Fitting a minibinder to a response regulator

How can a small protein cover an oily patch ringed with charges? Nonpolar side chains gain by being hidden from water, while charged ones resist burial unless they meet a partner. That is the problem posed by one face of a two-component response regulator from Methanobacterium, approached here with a helical binder of 93 residues. Every structure and outcome below is a model's prediction, plausible but untested by experiment.

The target sequence: MDKKVLIVEDECITSLELENKLSSWGYTPVGIAVSGEQALEMARELKPDILIMDIRLRGDEDGVEVAWKILDEMEVSLIYITAHSTDYMMERAHETSPLAYFVKPFNDGELKLALEMVMKQDVRNGPGI

The starting binder: HMSREERELAAAIASASSYDERYAAIERAIRAAKDDDDDDDDSRYARLFIIRRMLRFLADDDVDDAARDELLDDLVDFYEDQRRRRRRRRRRR

Here is the predicted structure of the unmutated complex.
């Protein structure tokens, strides 16, 4: 079963490239949000399985706070991908128990494997025997 | 902020000269992190670092597919424990 991925990234070329990679790997990119408010609205509507979150969002928005709001409402596997990282940002991100935390430019193989962890969880937790 | 476990794992990987040595270092870190009390902020922080290092190791072309799949199962087990701890913290708010 294809996993639905919501991308929260305000840089257009980066988000389109990520969308293409996800599709080629067998995931279903259900949308690209460019702000925290849009991300929360889209998560509620689309119910993604995986959230790929840029921590630095436009307008002083904190991607970690957006992630907490989404996690309060639904189960989602969380991956951070950000252009800039500080120790403070990473510490705050860590508390959301993300699957992975990447700083751009990131390795495609590492991202692909992080996403495969979600697929393995599904098999282990499926209808079973 | 970098925990003692993170510094020790990074040093062990940097000094490793083979695939087997790198894998052994990561395995030891996973076992140590599973044995730690989850009330320690350093232990929680170390888990994210361990996942990242394991992903980097598994992405190396030198790892065959069967080994990669098996080790990814170990990483999923580790992640599930981390996710369970997040749920407990949230409930204590």
């Amino acid at each position: 079963m294809d996993k639905k991925v919501l991308i929260v990234e305000d840089e257009c070329i980066t988000s389109l490239e990520l969308e293409n990679k996800l599709s080629s790997w067998g995931y279903t990119p259900v949308g690209i949000a460019v702000s925290g408010e849009q991300a929360l609205e889209m998560a509620r509507e689309l119910k993604p399985d995986i959230l790929i979150m840029d921590i630095r969002l436009r307008g002083d928005e904190d991607g970690v706070e957006v992630a907490w709001k989404i996690l309060d409402e639904m189960e989602v596997s969380l991956i951070y991908i950000t252009a800039h990282s500080t120790d403070y940002m990473m510490e705050r991100a860590h508390e959301t128990s993300p699957l992975a935390y990447f700083v751009k430019p990131f390795n495609d193989g590492e991202l692909k494997l992080a996403l495969e962890m979600v697929m393995k969880q599904d098999v282990r937790n499926g209808p079973g025997i | 902020h970098m925990s003692r476990e993170e510094r020790e794992l990074a040093a062990a990987i940097a000094s490793a000269s083979s695939y087997d040595e790198r894998y052994a270092a990561i395995e030891r870190a996973i076992r140590a992190a599973k044995d730690d009390d989850d009330d320690d902020d350093d232990s929680r922080y170390a888990r994210l670092f361990i996942i990242r290092r394991m992903l980097r190791f598994l992405a190396d072309d030198d790892v065959d597919d069967a080994a990669r799949d098996e080790l990814l199962d170990d990483l999923v087990d580790f992640y599930e424990d981390q996710r369970r701890r997040r749920r407990r913290r949230r409930r204590r708010r």

The binder meets the target mainly through its third and fourth helices. Substitutions are always in the binder, and each mutant is built from the running best and compared with it.

1. In the starting design, R52 only grazes the target's Y101, and D77 forms a salt bridge with the target's R124. Should I expect R52L+D77F to leave binding intact, or change it? The prediction is a change for the better, and this mutant becomes the running best. L52 lies against the target's A100 and Y101, and F77 against R124. Leucine probably suits that nonpolar patch better than a charged arginine, though this pair alone cannot assign the credit.

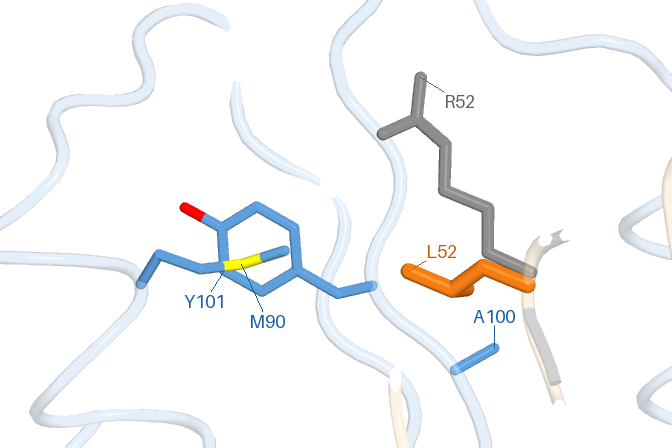
R52L near the target's M90, A100 and Y101, with the old side chain gray, the new one orange and target residues blue. Here and below, any dashes link polar atoms that lie close in one sampled model; the text goes by what most predictions agree on, which may be fewer bonds.

2. L55 nestles among the target's F102, E110, L113 and A114, while R91 has no lasting partner. True or false: L55Y+R91W makes a weaker binder. True, and much weaker by prediction. The model cannot place the mutant reliably, so there are no new contacts to read. Tyrosine may be too large for leucine's niche, but the added tryptophan could also matter.

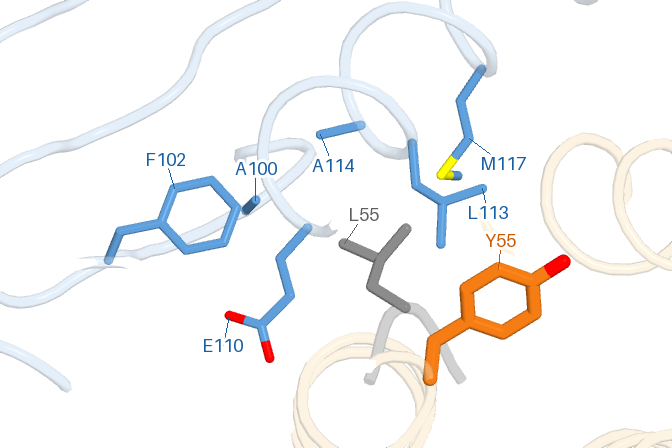
L55Y with the target's F102, E110, L113 and A114.

3. Y45 rests on the target's M90 and H94, and L72 on its M117 and K120. Does Y45L+L72M outperform the running best? No, it is predicted to fall far short, with no dependable binding position. Both new side chains are hydrophobic, which suggests that shape matters too, at one position or both.

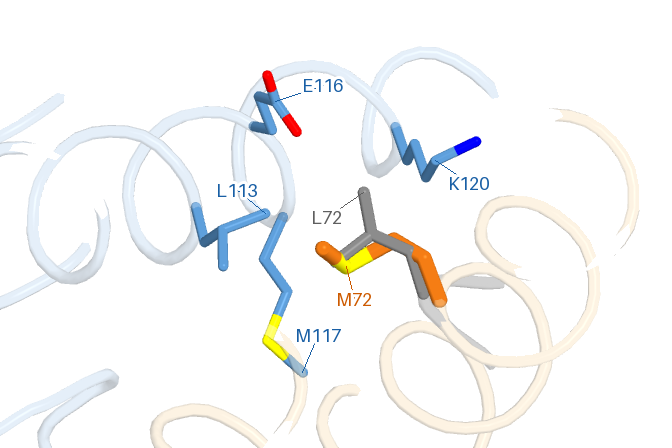
L72M with the target's L113, E116, M117 and K120.

4. A59 sits against the target's G109 and E110, while D69 just brushes its K120. What does A59G+D69Q do to binding? It sharply weakens predicted binding, leaving the arrangement of the complex uncertain. Glycine removes a contacting methyl group and tends to loosen helices, while glutamine removes a negative charge near lysine. Either could be responsible.

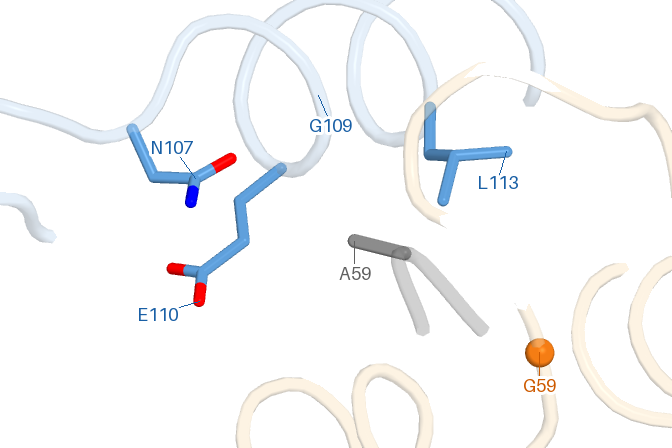
A59G, overlaid on the earlier design's pose, near the target's G109 and E110.

5. The binder's V76 touches the target's M117, K120 and Q121, and R83 pairs with the target's E75. Should I expect V76D+R83D to preserve binding, or alter it? Expect it to become far worse; the model finds no convincing fit. In the earlier arrangement, one aspartate would press a charge against methionine and the other would face a like charge, so both are suspect.

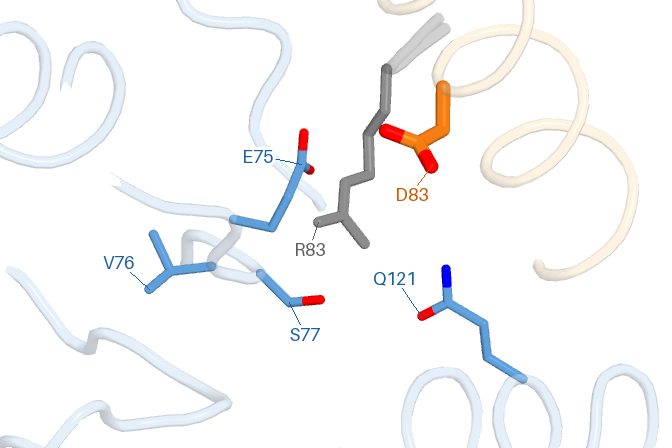
R83D, overlaid on the earlier design's pose, near the target's E75, V76 and Q121.

6. L72 covers the target's M117 and K120, and Q82 makes only glancing contact with its S97. True or false: L72V+Q82S weakens binding. True as modelled, and again no placement can be trusted. Valine is shorter than leucine and less comfortable in a helix. Both replacements of L72 have now fared poorly, although each came with another substitution.

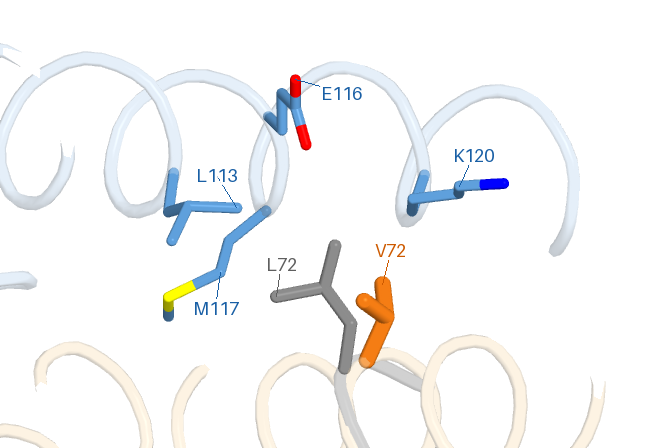
L72V with the target's L113, E116, M117 and K120.

7. L48 contacts the target's M90, H94 and P98. R86 lies along the target's W68, L71, T96 and S97, hydrogen bonding to the backbone of T96. Does L48F+R86F outperform the running best? Yes, by a wide predicted margin, and it takes over. F48 keeps leucine's partners and also reaches the target's Y101. F86 stays on W68, T96 and S97 but gives up L71 and the hydrogen bond. Broad rings probably suit these two surfaces, each of which offers aromatic neighbors, but their separate contributions are unknown.

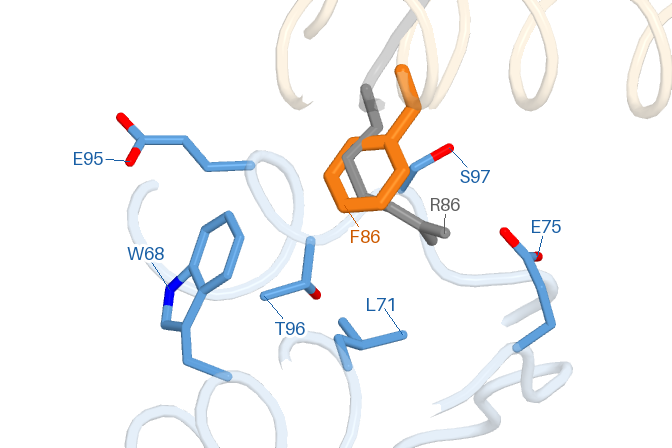
R86F with the target's W68, L71, T96 and S97.

8. Y23 has no regular contact with the target. D41 hydrogen bonds to the target's H94, close to the like charges of E91 and E95. What does Y23L+D41E do to binding? It strengthens computed binding, giving a new running best. L23 remains out of contact, and E41 loses the hydrogen bond while staying near both acids. The binder's R83 gains a hydrogen bond to the backbone of the target's S97, but the contacts offer no clear explanation.

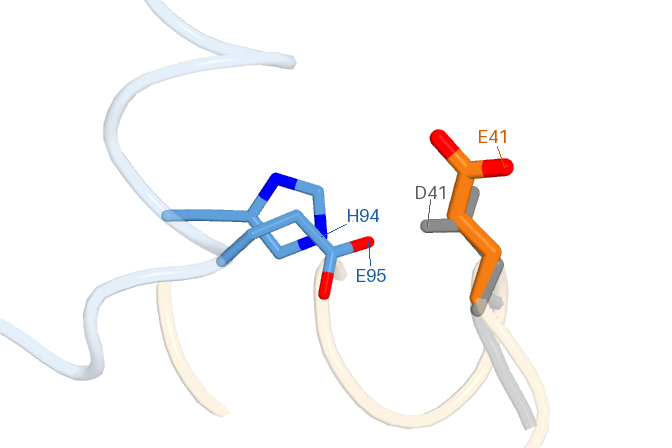
D41E beside the target's H94 and E95.

9. H1 skims the target's D87 and E91, while R83 holds the target's E75 and the backbone of S97. Should I expect H1S+R83Q to leave binding intact, or change it? Predicted binding is left about intact, and the running best stays. S1 makes a backbone hydrogen bond with E91, and Q83 still bonds to S97. The binder's Y79 loses its own hydrogen bond to S97. The salt bridge at 83 seems dispensable here, perhaps because polar contacts compensate.

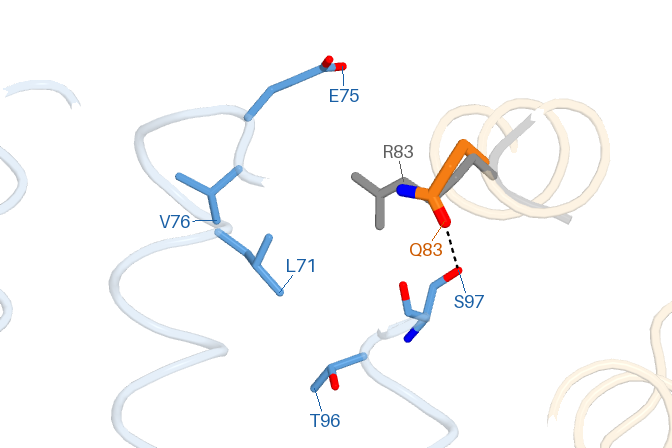
R83Q with the target's E75, T96 and S97.

10. F49 has no persistent partner, and D69 now forms a salt bridge with the target's K120. True or false: F49L+D69E makes a weaker binder. True, according to the prediction. E69 keeps the bridge and L49 grazes the target's M90, but the binder's L72 slips off the target's M117 and Y79 loses its bond to S97. Either substitution might disturb the seating of helix 4.

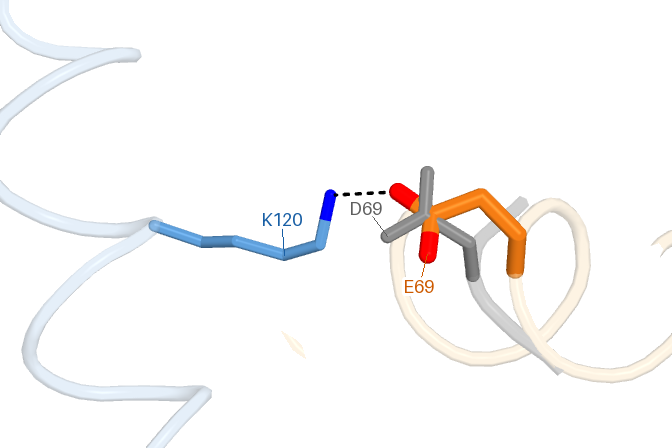
D69E beside the target's K120.

11. Neither R7, in helix 1, nor D64, in a loop, steadily touches the target. Does R7A+D64S outperform the running best? No, they are predicted to perform alike, so the pair is not kept. The new residues also stay clear of the target, which probably explains the indifference.

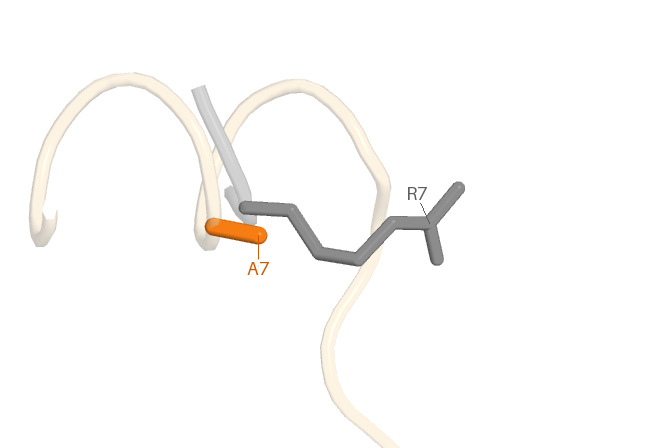
R7A, with no target residue near enough to draw.

12. D69 pairs with the target's K120, whereas D74 has no consistent contact. What does D69E+D74V do to binding? It weakens modelled binding. The bridge survives and V74 finds no partner, while the binder's D73 stops packing against K120 and Y79 loses contacts with the target's S97 and P98. Two weaker mutants now share D69E, hinting that the shorter acid fits better, though neither tests it alone.

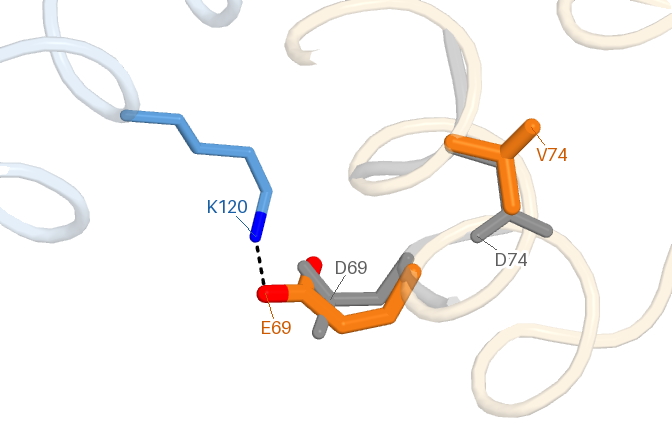
D69E and D74V, with the target's K120.

13. I30 makes no sustained contact with the target, and E41 sits near the target's acidic E91 and E95. Should I expect I30A+E41S to preserve binding, or alter it? The model expects a change for the worse. S41 hydrogen bonds to E95, yet the binder's D69 and L72 lose their hold on the target's K120 and M117, respectively. Relieving repulsion looks attractive, but trimming I30 may unsettle the binder's own fold.

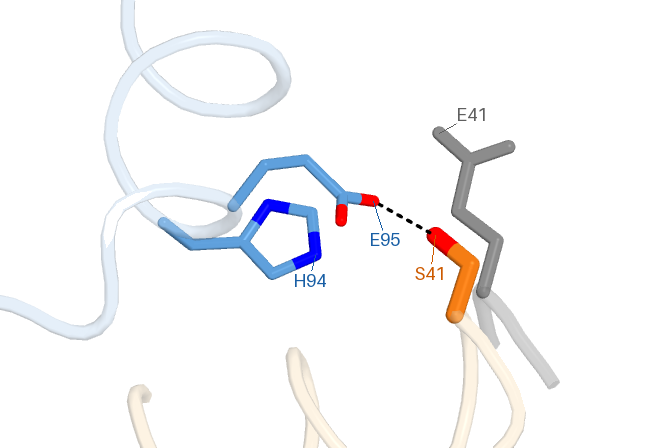
E41S beside the target's H94 and E95.

14. D35 has no steady partner, and F77 leans on the target's R124. True or false: D35A+F77D weakens binding. False; predicted binding barely shifts, and the running best is retained. A35 makes no contact, while D77 restores the original salt bridge. R124 apparently accepts either a ring or an acid, which suggests that R52L supplied most of the first mutant's gain.

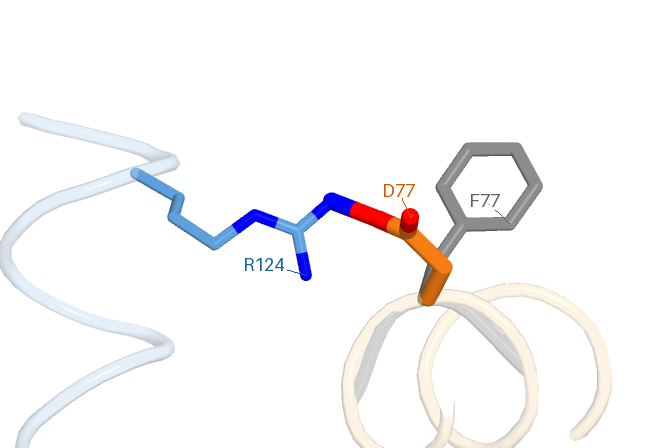
F77D beside the target's R124.

15. E80 touches the target's Q121, and F86 covers its W68, T96 and S97. Does E80D+F86L outperform the running best? No, it underperforms badly in the prediction. Both new residues keep the same partners, and D80 even adds a hydrogen bond. Farther off, the binder's Y45, R68 and D69 lose contacts with the target's M90, L113 and K120, respectively. Leucine may be a poor stand-in for a flat ring beside tryptophan, though the shortened acid could share the blame.

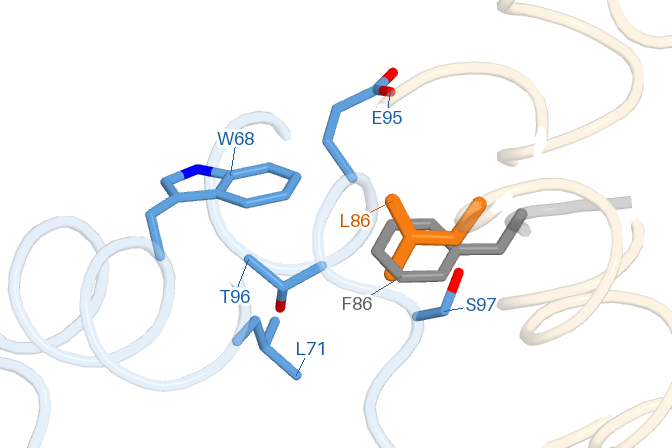
F86L with the target's W68, T96 and S97.

16. D69 bridges to the target's K120, and R83 engages the target's E75 and S97. What does D69A+R83L do to binding? It lowers the expected affinity. A69 scarcely reaches K120, and L83 only brushes the target's S97 and Q121. Two salt bridges and a hydrogen bond disappear. Since glutamine was tolerated at 83, the likely cost is losing polarity there, losing the acid at 69, or both.

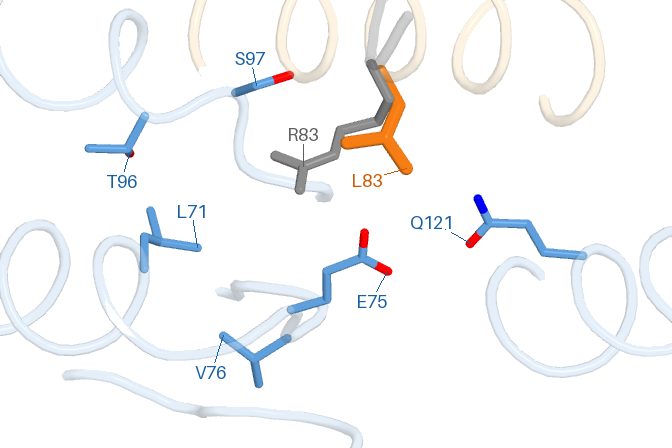
R83L with the target's E75, S97 and Q121.

17. H1 lightly touches the target's D87 and E91, and R87 forms a salt bridge with the target's E75. Should I expect H1R+R87H to leave binding intact, or change it? It stays essentially intact in the model, and the pair is not adopted. R1 remains marginal, while H87 hydrogen bonds to E75. A polar partner may be all that this edge needs.

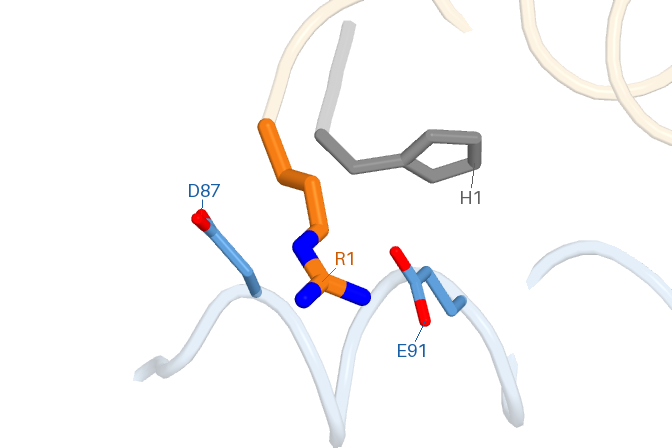
H1R near the target's D87 and E91.

The best design overall is mutant 8, which carries Y23L+D41E+L48F+R52L+D77F+R86F. It is predicted to bind far better than the start, with a confidently modelled interface.

Its sequence: HMSREERELAAAIASASSYDERLAAIERAIRAAKDDDDDDEDSRYARFFIILRMLRFLADDDVDDAARDELLDDLVFFYEDQRRRFRRRRRRR

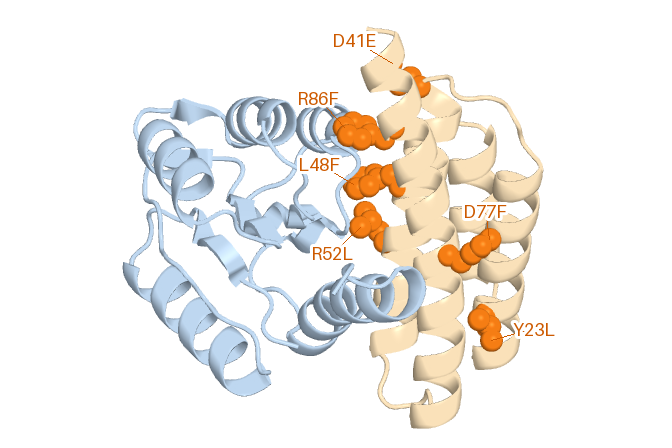
The whole final complex, with the target pale blue, the binder pale orange and side chains that differ from the start as orange spheres.

What, then, does this target want? The predictions favor hydrophobic cover from helix 3: the binder's Y45, F48 and L52 over the target's M90, H94, P98, A100 and Y101, leucine at 55 against L113 and A114, and a small alanine at 59 beside G109. On helix 4 they favor the binder's L72, L75, V76 and Y79 around the target's M117, and an aromatic ring at 86 against its W68.

Around that core, they favor the binder's D69 and D73 facing the target's K120, and arginine or another hydrogen bond donor at 83 and 87, near the target's E75. Positions 1 and 77 look forgiving. With the caution that substitutions were tried in pairs, the predictions argue against charge at 76, an acid or leucine at 83, extra bulk at 55, glycine at 59, and casual swaps between similar side chains at 45, 69, 72, 80 and 86.